A nanobody against an FAD-binding domain protein, mutation by mutation

Our target is an FAD binding domain-containing protein from Eubacteriales, and the sequence may be one domain of it: MLTIKNYARPETVEEALSLLRAKKSNVALGGMLWLKLQSKTVDTAVDLSGLGLDAIEETDGGWRIGAMVSLRQLETHEGLAAFTGGAMAESVKHIVGVQLRNLATIGGSVFGRFGFSDPLTLLLALDAKVELAEAGRMSLEEFAASSIRKDILTHIFIPGGKVEAVYLSQRNSATDFPVLTCAVVRREGKVACAVGARPARAARFDDEAGLLAKGVNEESAAAFAGDVARRAVFGSNTRGSAEYRREVCRALVSRAALKLEEK
The binder is a nanobody, numbered sequentially along the chain, and it starts as: EVQLVESGGGLVQPGGSLRLSCAASGGAFALSMMGWFRQAPGKEREFVAAILTLGGRTAYADSVKGRFTISADNSKNTAYLQMNSLKPEDTAVYYCAKVRDEYGYDWGQGTLVTVSS

The predicted pose of the binder on its target:
């Protein structure tokens, strides 16, 4: 039986961080539990909803997204829809039901760095950065690889400029976790890919060989998809074998690259 | 193992009220998103209401806003659905749910609500 001794809803990030770190068993809440529970006792549950971290702002450098922004806010935001060509909405639409996305937050989906995280895959391909209360600003790729636990994610930054983005996933059913997630983003002629649900956490695979540099067609898309599938590491679970996932990766990355030409 | 037990269903006239309860055991209630869903005969299960058990933030289906209220009592590990101004179209089996993660639900066995004159 899980026991919670105290609940707090601080109004500043400094207070929230202090509370979170006061005891080993303290946890952060932001729509859903941001950390997997390690014990059956929590001394203090620190609710992040009072911190004013629920805004989406366009800035000179791109987009500044508060960690307490709901998945439904991201799904329905017109500016991000235009900026990502609908990919932002695609990356969250399979997560719980529509009304439950009003309660789940982007910070909850990102901080856990779970293999199944749809938004993590897209944000990696968009070259997102994160702001943490203690650790400061870093790339999402660096954060995803880190073991940071007792900190508070406050903001996600997406670099602006002209982008072309595609998000795709393979699922055995609409209500299941993904078998594989895929995002492909082109910025100033350079293509980045992220692949997640492998079942491992999403990782980034840039077009380092320039396979798409002279144009995207069936041949170049297949070559790029083969390159990504060769570089990525896949595992097996009840949703799919490693071999199946590699073939799905080839198909999704190729299809996503071709969709760049559709805008 | 999480177990969810609904109670409080029954027969009620249009315009009446019922209060449903969902007692949770064997898992973490206090750090949960708890919800109510319903399924009328021949129809798909549909969302009704949800609550974050700490902090008390809620969401409702449009069809029940202003009539239904979800709440939670962490000292009793129980979620409640207060249903007011009931209509015949509210007739359904009501299921309690606990959201474990982005896609996982634990379900109760359901309690029947019949709204009939």
């Amino acid at each position: 039986m899980l026991t919670i001794k105290n609940y707090a809803r601080p109004e500043t990030v400094e207070e929230a961080l202090s509370l979170l770190r006061a005891k080993k068993s303290n946890v952060a809440l932001g729509g859903m539990l941001w950390l997997k529970l390690q014990s059956k006792t929590v001394d203090t549950a620190v609710d992040l909803s009072g911190l004013g971290l629920d805004a989406i702002e366009e800035t000179d450098g791109g987009w500044r997204i508060g960690a307490m922004v709901s998945l439904r806010q991201l799904e329905t935001h017109e500016g991000l829809a235009a900026f990502t060509g609908g990919a932002m909405a695609e990356s969250v639409k399979h997560i719980v039901g529509v009304q439950l996305r009003n309660l789940a937050t982007i910070g909850g989906s990102v901080f856990g760095r779970f293999g199944f995280s749809d938004p993590l895959t897209l944000l990696l391909a968009l070259d997102a950065k994160v702001e943490l209360a203690e650790a400061g600003r870093m790339s999402l790729e660096e954060f995803a690889a880190s073991s940071i636990r007792k900190d508070i994610l406050t903001h996600i930054f997406i670099p602006g400029g002209k982008v072309e983005a595609v998000y795709l996933s393979q699922r055995n059913s609409a209500t299941d976790f993904p078998v594989l997630t895929c995002a492909v983003v082109r910025r100033e002629g350079k293509v980045a890919c992220a692949v997640g649900a492998r079942p491992a956490r999403a990782a980034r695979f840039d077009d380092e060989a320039g396979l798409l540099a002279k144009g995207v067609n069936e041949e170049s898309a297949a070559a790029f998809a083969g390159d990504v599938a060769r570089r990525a590491v896949f595992g097996s679970n009840t949703r799919g074998s490693a071999e199946y996932r590699r073939e799905v990766c080839r198909a999704l990355v190729s299809r996503a690259a071709l969709k760049l030409e559709e805008k | 193992e999480v177990q969810l037990v609904e109670s409080g269903g029954g027969l009620v006239q249009p315009g009446g009220s019922l209060r449903l309860s969902c007692a949770a055991s064997g898992g973490a209630f206090a750090l949960s998103m708890m919800g109510w869903f319903r399924q009328a005969p021949g129809k798909e299960r549909e969302f009704v209401a949800a609550i974050l058990t700490l902090g008390g933030r809620t969401a409702y289906a449009d069809s029940v806003k202003g009539r239904f209220t979800i709440s939670a009592d962490n000292s009793k590990n129980t979620a409640y659905l207060q249903m007011n101004s009931l209509k015949p179209e509210d007739t359904a089996v009501y299921y309690c749910a606990k959201v474990r993660d982005e896609y996982g639900y634990d379900w109760g066995q359901g309690t029947l609500v019949t709204v009939s004159s």
Every structure and every effect in this talk is computed from modelled interfaces; nothing has been measured in an experiment.

The first variant carries R57→K, in the binder's CDR2, and it is predicted to boost binding. R57 makes only marginal contact with the target's S49, M68 and L103, whereas K57 settles against L103. Both side chains are positively charged, so the gain probably comes from how the shorter lysine lies along that leucine. K57 joins the running best.

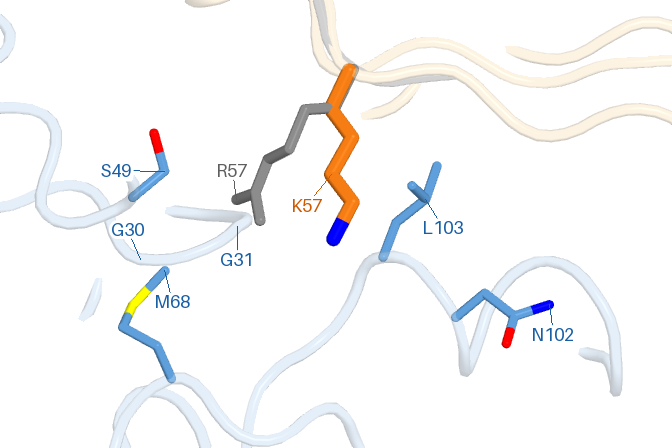
In this close-up of R57→K, the old side chain is gray, the new one orange, and target residues including L103, S49 and M68 are blue. In every panel, a dashed line is a polar contact in that particular model; the text follows the consensus of the predictions, so the two can differ.

Next comes D101→W in CDR3, superior to the running best by the score. D101 rests on the target's F177; W101 turns to L35, K36 and F114. A large aromatic ring probably suits this mostly hydrophobic surface better than a small, charged aspartate. There is a price next door: the binder's Y103 gives up its hydrogen bonds to D118 and to the backbone of F116, and moves onto V96 and A104. W101 is kept.

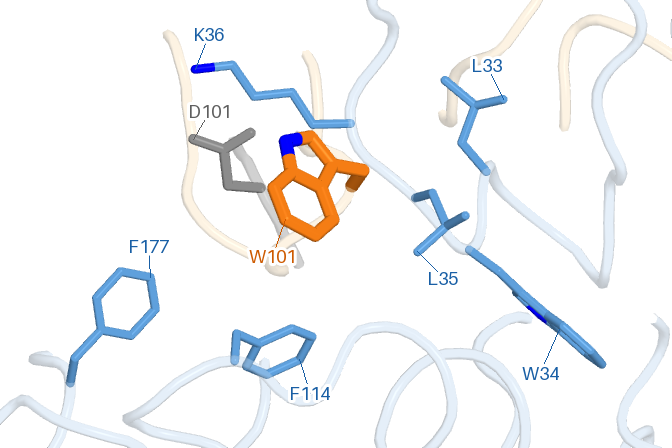
Close-up of D101→W, with target residues L35, K36, F114 and F177 among those drawn.

Now a triple variant, L31→Y + W101→M + E102→K, which is expected to reduce affinity sharply. In the running best, L31 of CDR1 sits among the target's L2, I4, L29, L33 and L37, W101 covers L35, K36 and F114, and E102 lies on F116 and F177. The model gives no reliable placement for the three replacements, so the contacts can't tell us which mutation does the harm. The running best stands.

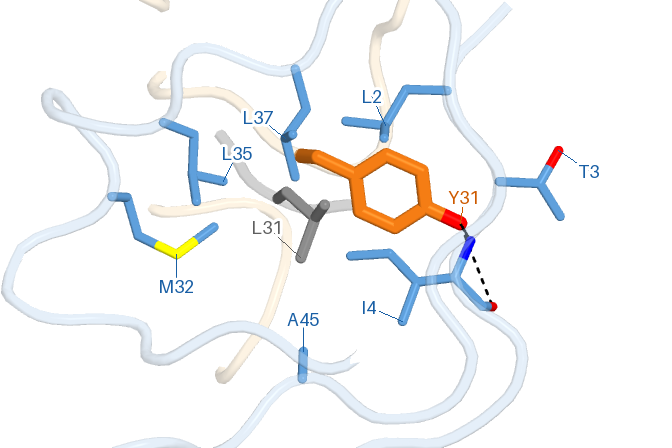
Close-up of L31→Y, with target residues L2, I4 and L37 among those drawn.

Another triple follows: L31→R + T58→L + Y105→M. It is far inferior by the score. L31 has the same leucine-rich surroundings as before, T58 in CDR2 only grazes L103, and Y105 in CDR3 lies on L100. Again the new side chains can't be placed with confidence. A charged arginine among hydrophobic target residues is a plausible culprit, but nothing here isolates it. The variant is dropped.

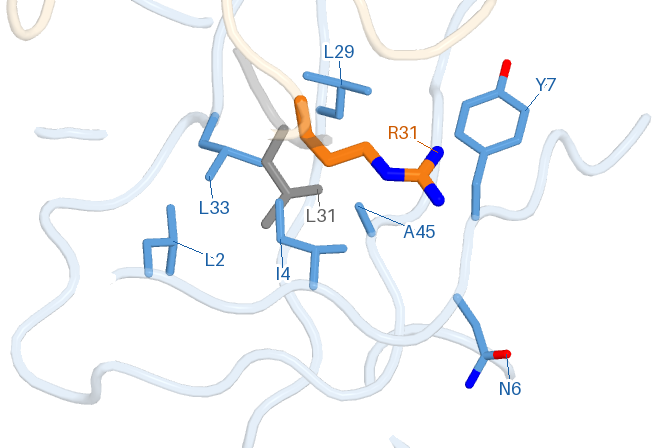
Close-up of L31→R, with target residues L2, I4, L29 and L33 among those drawn.

Y103→W, a single mutation in CDR3, is predicted to diminish binding. The contacts don't say why: tyrosine and tryptophan both touch M32, I95, V96 and A104 on the target. All we can say is that the larger ring brings no visible new partner. Y103 stays.

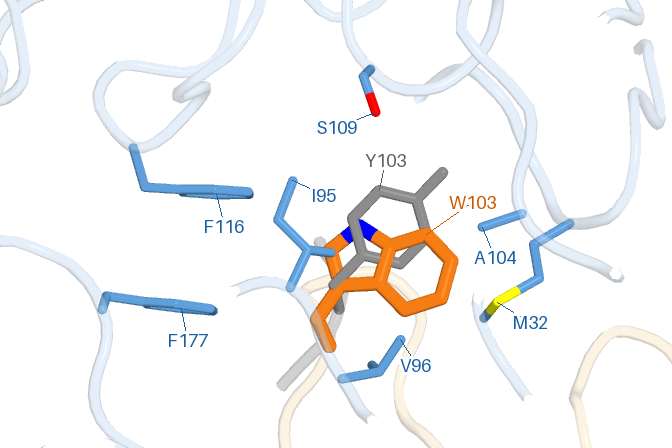
Close-up of Y103→W, with target residues M32, I95, V96 and A104 among those drawn.

In CDR2, L52→T is likewise expected to reduce affinity. L52 touches the target's G31 and L103; T52 keeps G31 but loses L103. Threonine is smaller and more polar than leucine, so it probably leaves that hydrophobic contact unfilled. L52 stays.

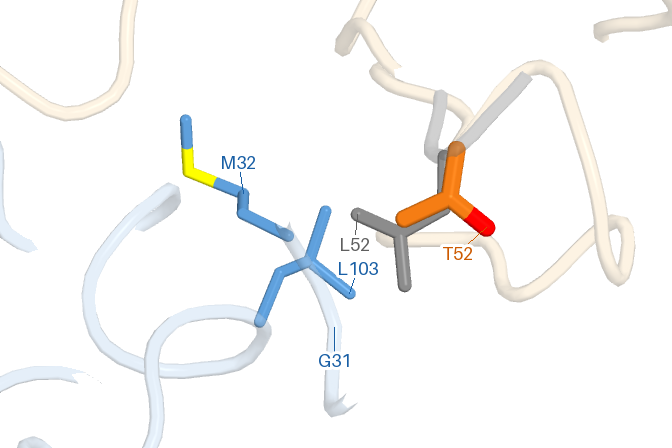
Close-up of L52→T, with target residues G31, M32 and L103 drawn.

Consider Y105→W, near the end of CDR3. By the score it is far inferior. The residue itself still lies on L100, but its neighbour Y103 leaves V96 and A104 for F177. The bulkier tryptophan may be disturbing the loop around it, though that is only an inference from the shifted contacts. The running best keeps Y105.

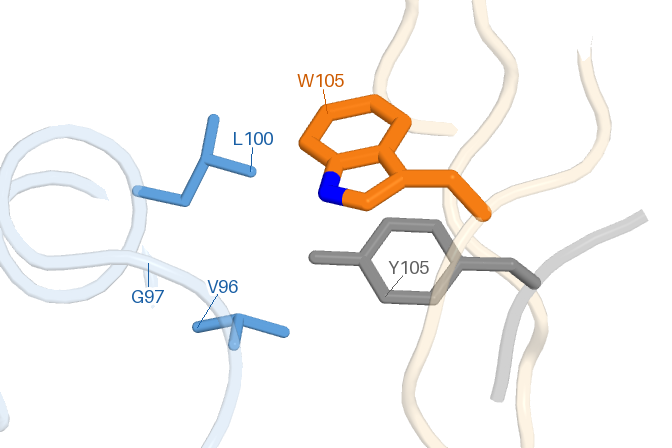
Close-up of Y105→W, with target residues V96, G97 and L100 drawn.

With E102→P, again in CDR3, the variant is predicted to boost binding. E102 and P102 both lie on the target's F116 and F177, but the proline also forms a backbone-to-backbone hydrogen bond with V96. Nearby, W101 swaps K36 and F114 for M32 and I95. Removing a charge from beside two aromatic residues probably helps. P102 is carried forward.

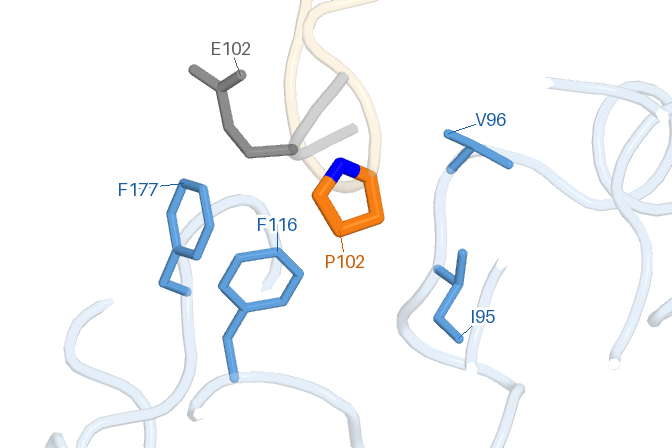
Close-up of E102→P, with the old binder laid onto the new pose and target residues I95, V96, F116 and F177 drawn.

A28→L, in CDR1, leaves the predicted affinity essentially unchanged. Both side chains rest on the target's L2, and the binder's A30 loses its contact with I4. Any benefit of the larger leucine may be offset by that loss. The running best keeps A28.

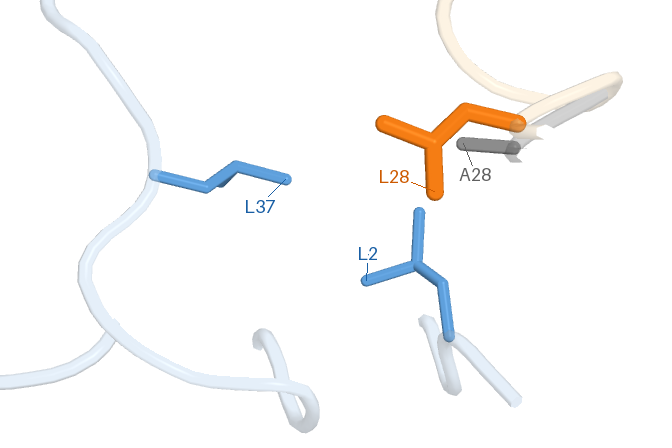
Close-up of A28→L, with target residues L2 and L37 drawn.

Back at the tryptophan, W101→F is inferior by the score. W101 now covers M32, I95, V96 and A104; F101 touches only L33, and the binder's L31 loses L33. Being aromatic is evidently not enough here, and the smaller ring probably can't cover the same surface. W101 stays.

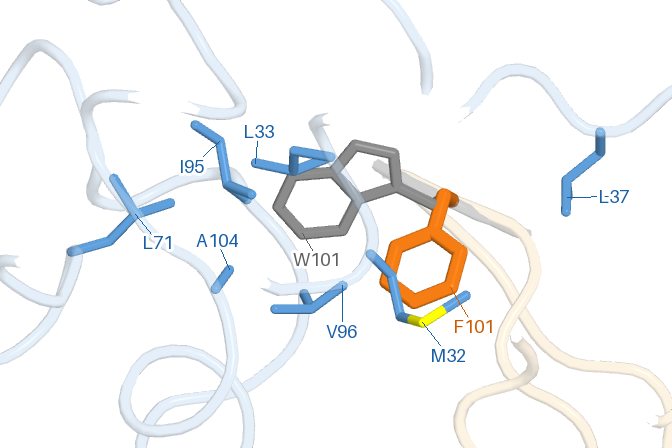
Close-up of W101→F, with target residues M32, L33, I95, V96 and A104 among those drawn.

The next variant combines A28→L + G55→S + A59→V, and it is expected to enhance affinity. L28 rests on L2, as A28 does. S55 now sits against Y7, which G55 barely reaches, and V59 keeps the L103 contact of A59 with a larger hydrophobic side chain. A28→L was neutral alone, which points towards the two CDR2 mutations or the combination, without settling it. All three join the running best.

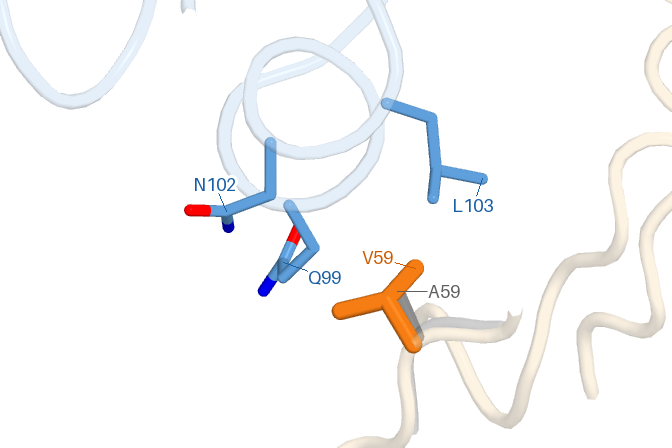
Close-up of A59→V, with target residues Q99, N102 and L103 drawn.

L54→F, also in CDR2, is predicted to diminish binding strongly. L54 fits against the target's I4, Y7 and L29, while F54 holds only L29. Elsewhere, L31 loses L37 and Y103 loses F116. The rigid aromatic ring is probably a poor fit where the slimmer, branched leucine reaches all three residues. L54 stays.

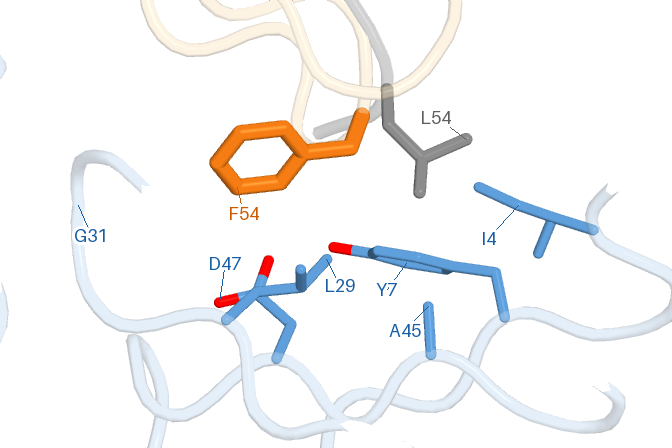
Close-up of L54→F, with target residues I4, Y7 and L29 among those drawn.

What if we undo one of the three recent changes? S55→G comes out level with the running best. The contact with Y7 fades to a graze, while the binder's A50 picks up L100. So the serine's small contact probably contributes little by itself. S55 is retained.

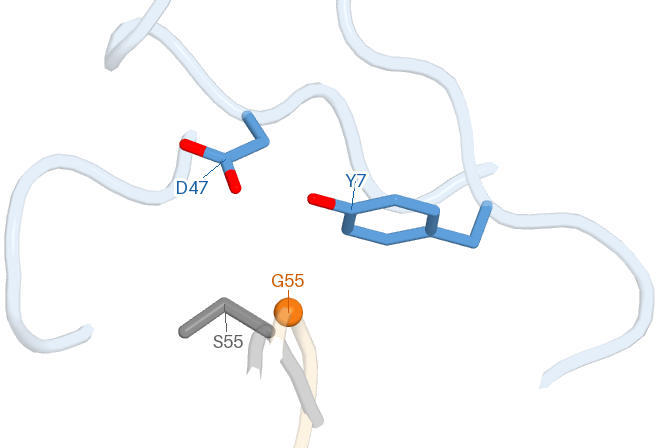
Close-up of S55→G, with target residues Y7 and D47 drawn.

We return to Y103→W, now in a changed background, and it is expected to reduce affinity severely. Y103 here lies among H94, I95, F116, D176, F177 and P178, and its side chain hydrogen-bonds to D118 and to the backbone of F116. W103 loses both hydrogen bonds, along with H94, I95 and P178, and gains T175. Tryptophan has no hydroxyl, which probably explains much of this loss. Y103 stays.

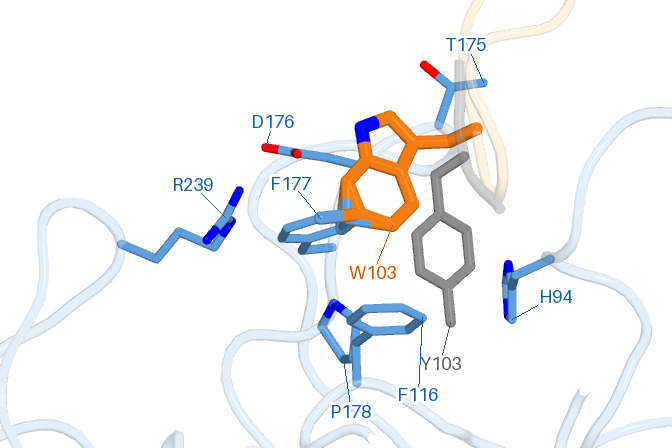
Close-up of Y103→W in the later background, with target residues H94, F116, D176 and F177 among those drawn.

L28→I + P102→L + Y103→S is a triple, and it is far inferior by the score. I28 moves from L2 to L37. L102 gives up the V96 backbone hydrogen bond and both phenylalanines for M32, A104 and S109. S103 keeps only F177. The binder's R100 gains a salt bridge with D176 but comes close to the target's like-charged R239. Losing the tyrosine's ring probably matters, but the mutations can't be separated. None is carried forward.

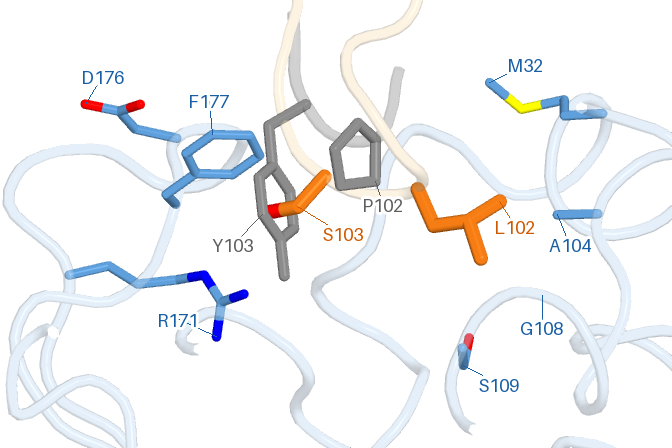
Close-up of Y103→S and P102→L, with target residues M32, A104, S109, D176 and F177 among those drawn.

In CDR1, M33→W is predicted to diminish binding greatly. M33 touches M32, L100 and L103. W33 keeps the two leucines and even gains a hydrogen bond to the backbone of G31, but loses M32; meanwhile Y105 loses its hydrogen bond to the backbone of G97. The bulky ring probably displaces its surroundings at a cost the new bond doesn't repay. M33 stays.

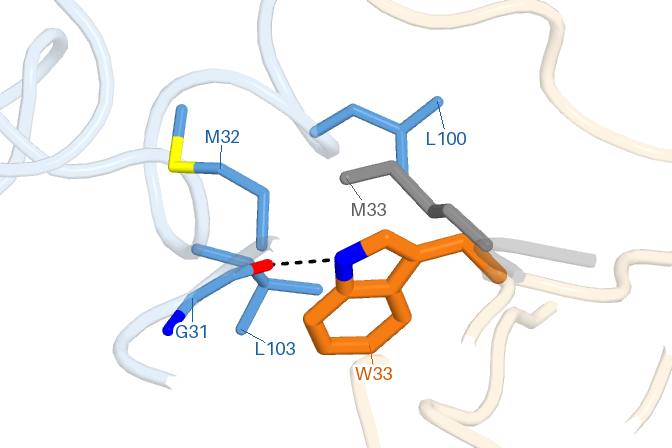
Close-up of M33→W, with target residues G31, M32, L100 and L103 drawn.

Then Y103→M, which is expected to reduce affinity by a wide margin. M103 still touches I95 and F177, but both hydrogen bonds go, as do the contacts with H94, F116, D176 and P178. Methionine is hydrophobic but has neither ring nor hydroxyl, which probably accounts for the loss. The running best is unchanged.

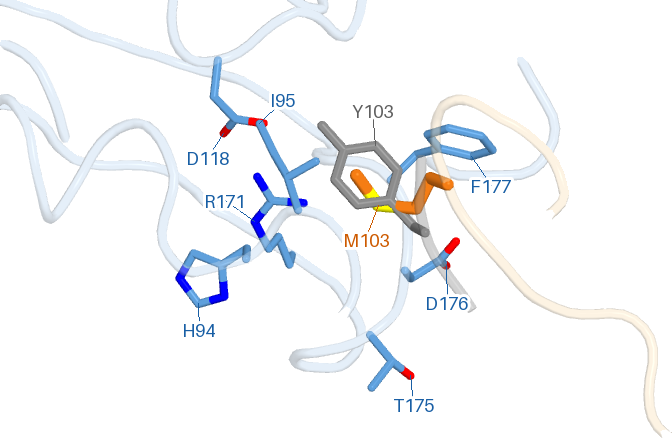
Close-up of Y103→M, with target residues I95, D118, D176 and F177 among those drawn.

That was the last variant, so the overall best is the running best with L28, S55, K57, V59, W101 and P102, predicted to be far superior to the starting nanobody: EVQLVESGGGLVQPGGSLRLSCAASGGLFALSMMGWFRQAPGKEREFVAAILTLSGKTVYADSVKGRFTISADNSKNTAYLQMNSLKPEDTAVYYCAKVRWPYGYDWGQGTLVTVSS

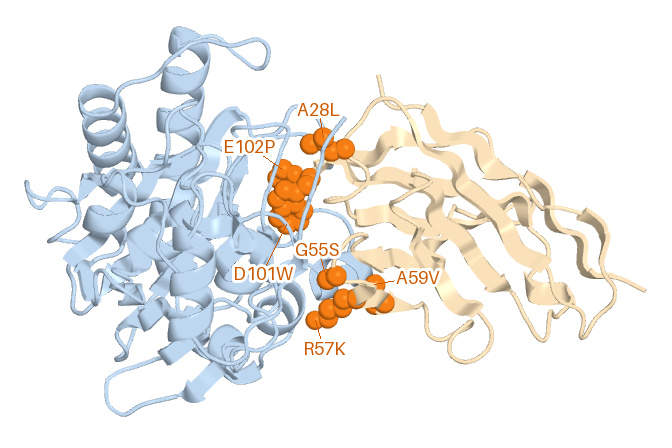
The whole final complex, with the target in pale blue, the binder in pale orange, and the side chains that differ from the start as orange spheres.

So what does this target want from a binder? The predictions favor a hydrophobic face with a few well-placed polar contacts. In CDR3, position 103 needs tyrosine: its ring and hydroxyl together serve the region around F116, D118 and F177, and tryptophan and methionine each fall short. Position 101 favors a full-sized tryptophan over aspartate or phenylalanine. Position 102 favors proline over glutamate; lysine and leucine appear only in losing combinations. Y105 should not become tryptophan, even though the contact with L100 survives.

In CDR2, keep leucine at 52 for L103 and at 54 for I4, Y7 and L29; threonine and phenylalanine, respectively, do worse. Lysine is preferred to arginine at 57. Valine at 59 looks favorable but was never tested alone, and 55 tolerates either glycine or serine. In CDR1, M33 shouldn't be enlarged to tryptophan, while position 28 accepts alanine or leucine. L31 sits in a hydrophobic pocket, so a polar or charged replacement looks risky, though tyrosine and arginine were tried there only alongside other mutations. Above all, avoid adding bulk just because a contact might survive it: several variants keep their main partner and still lose ground.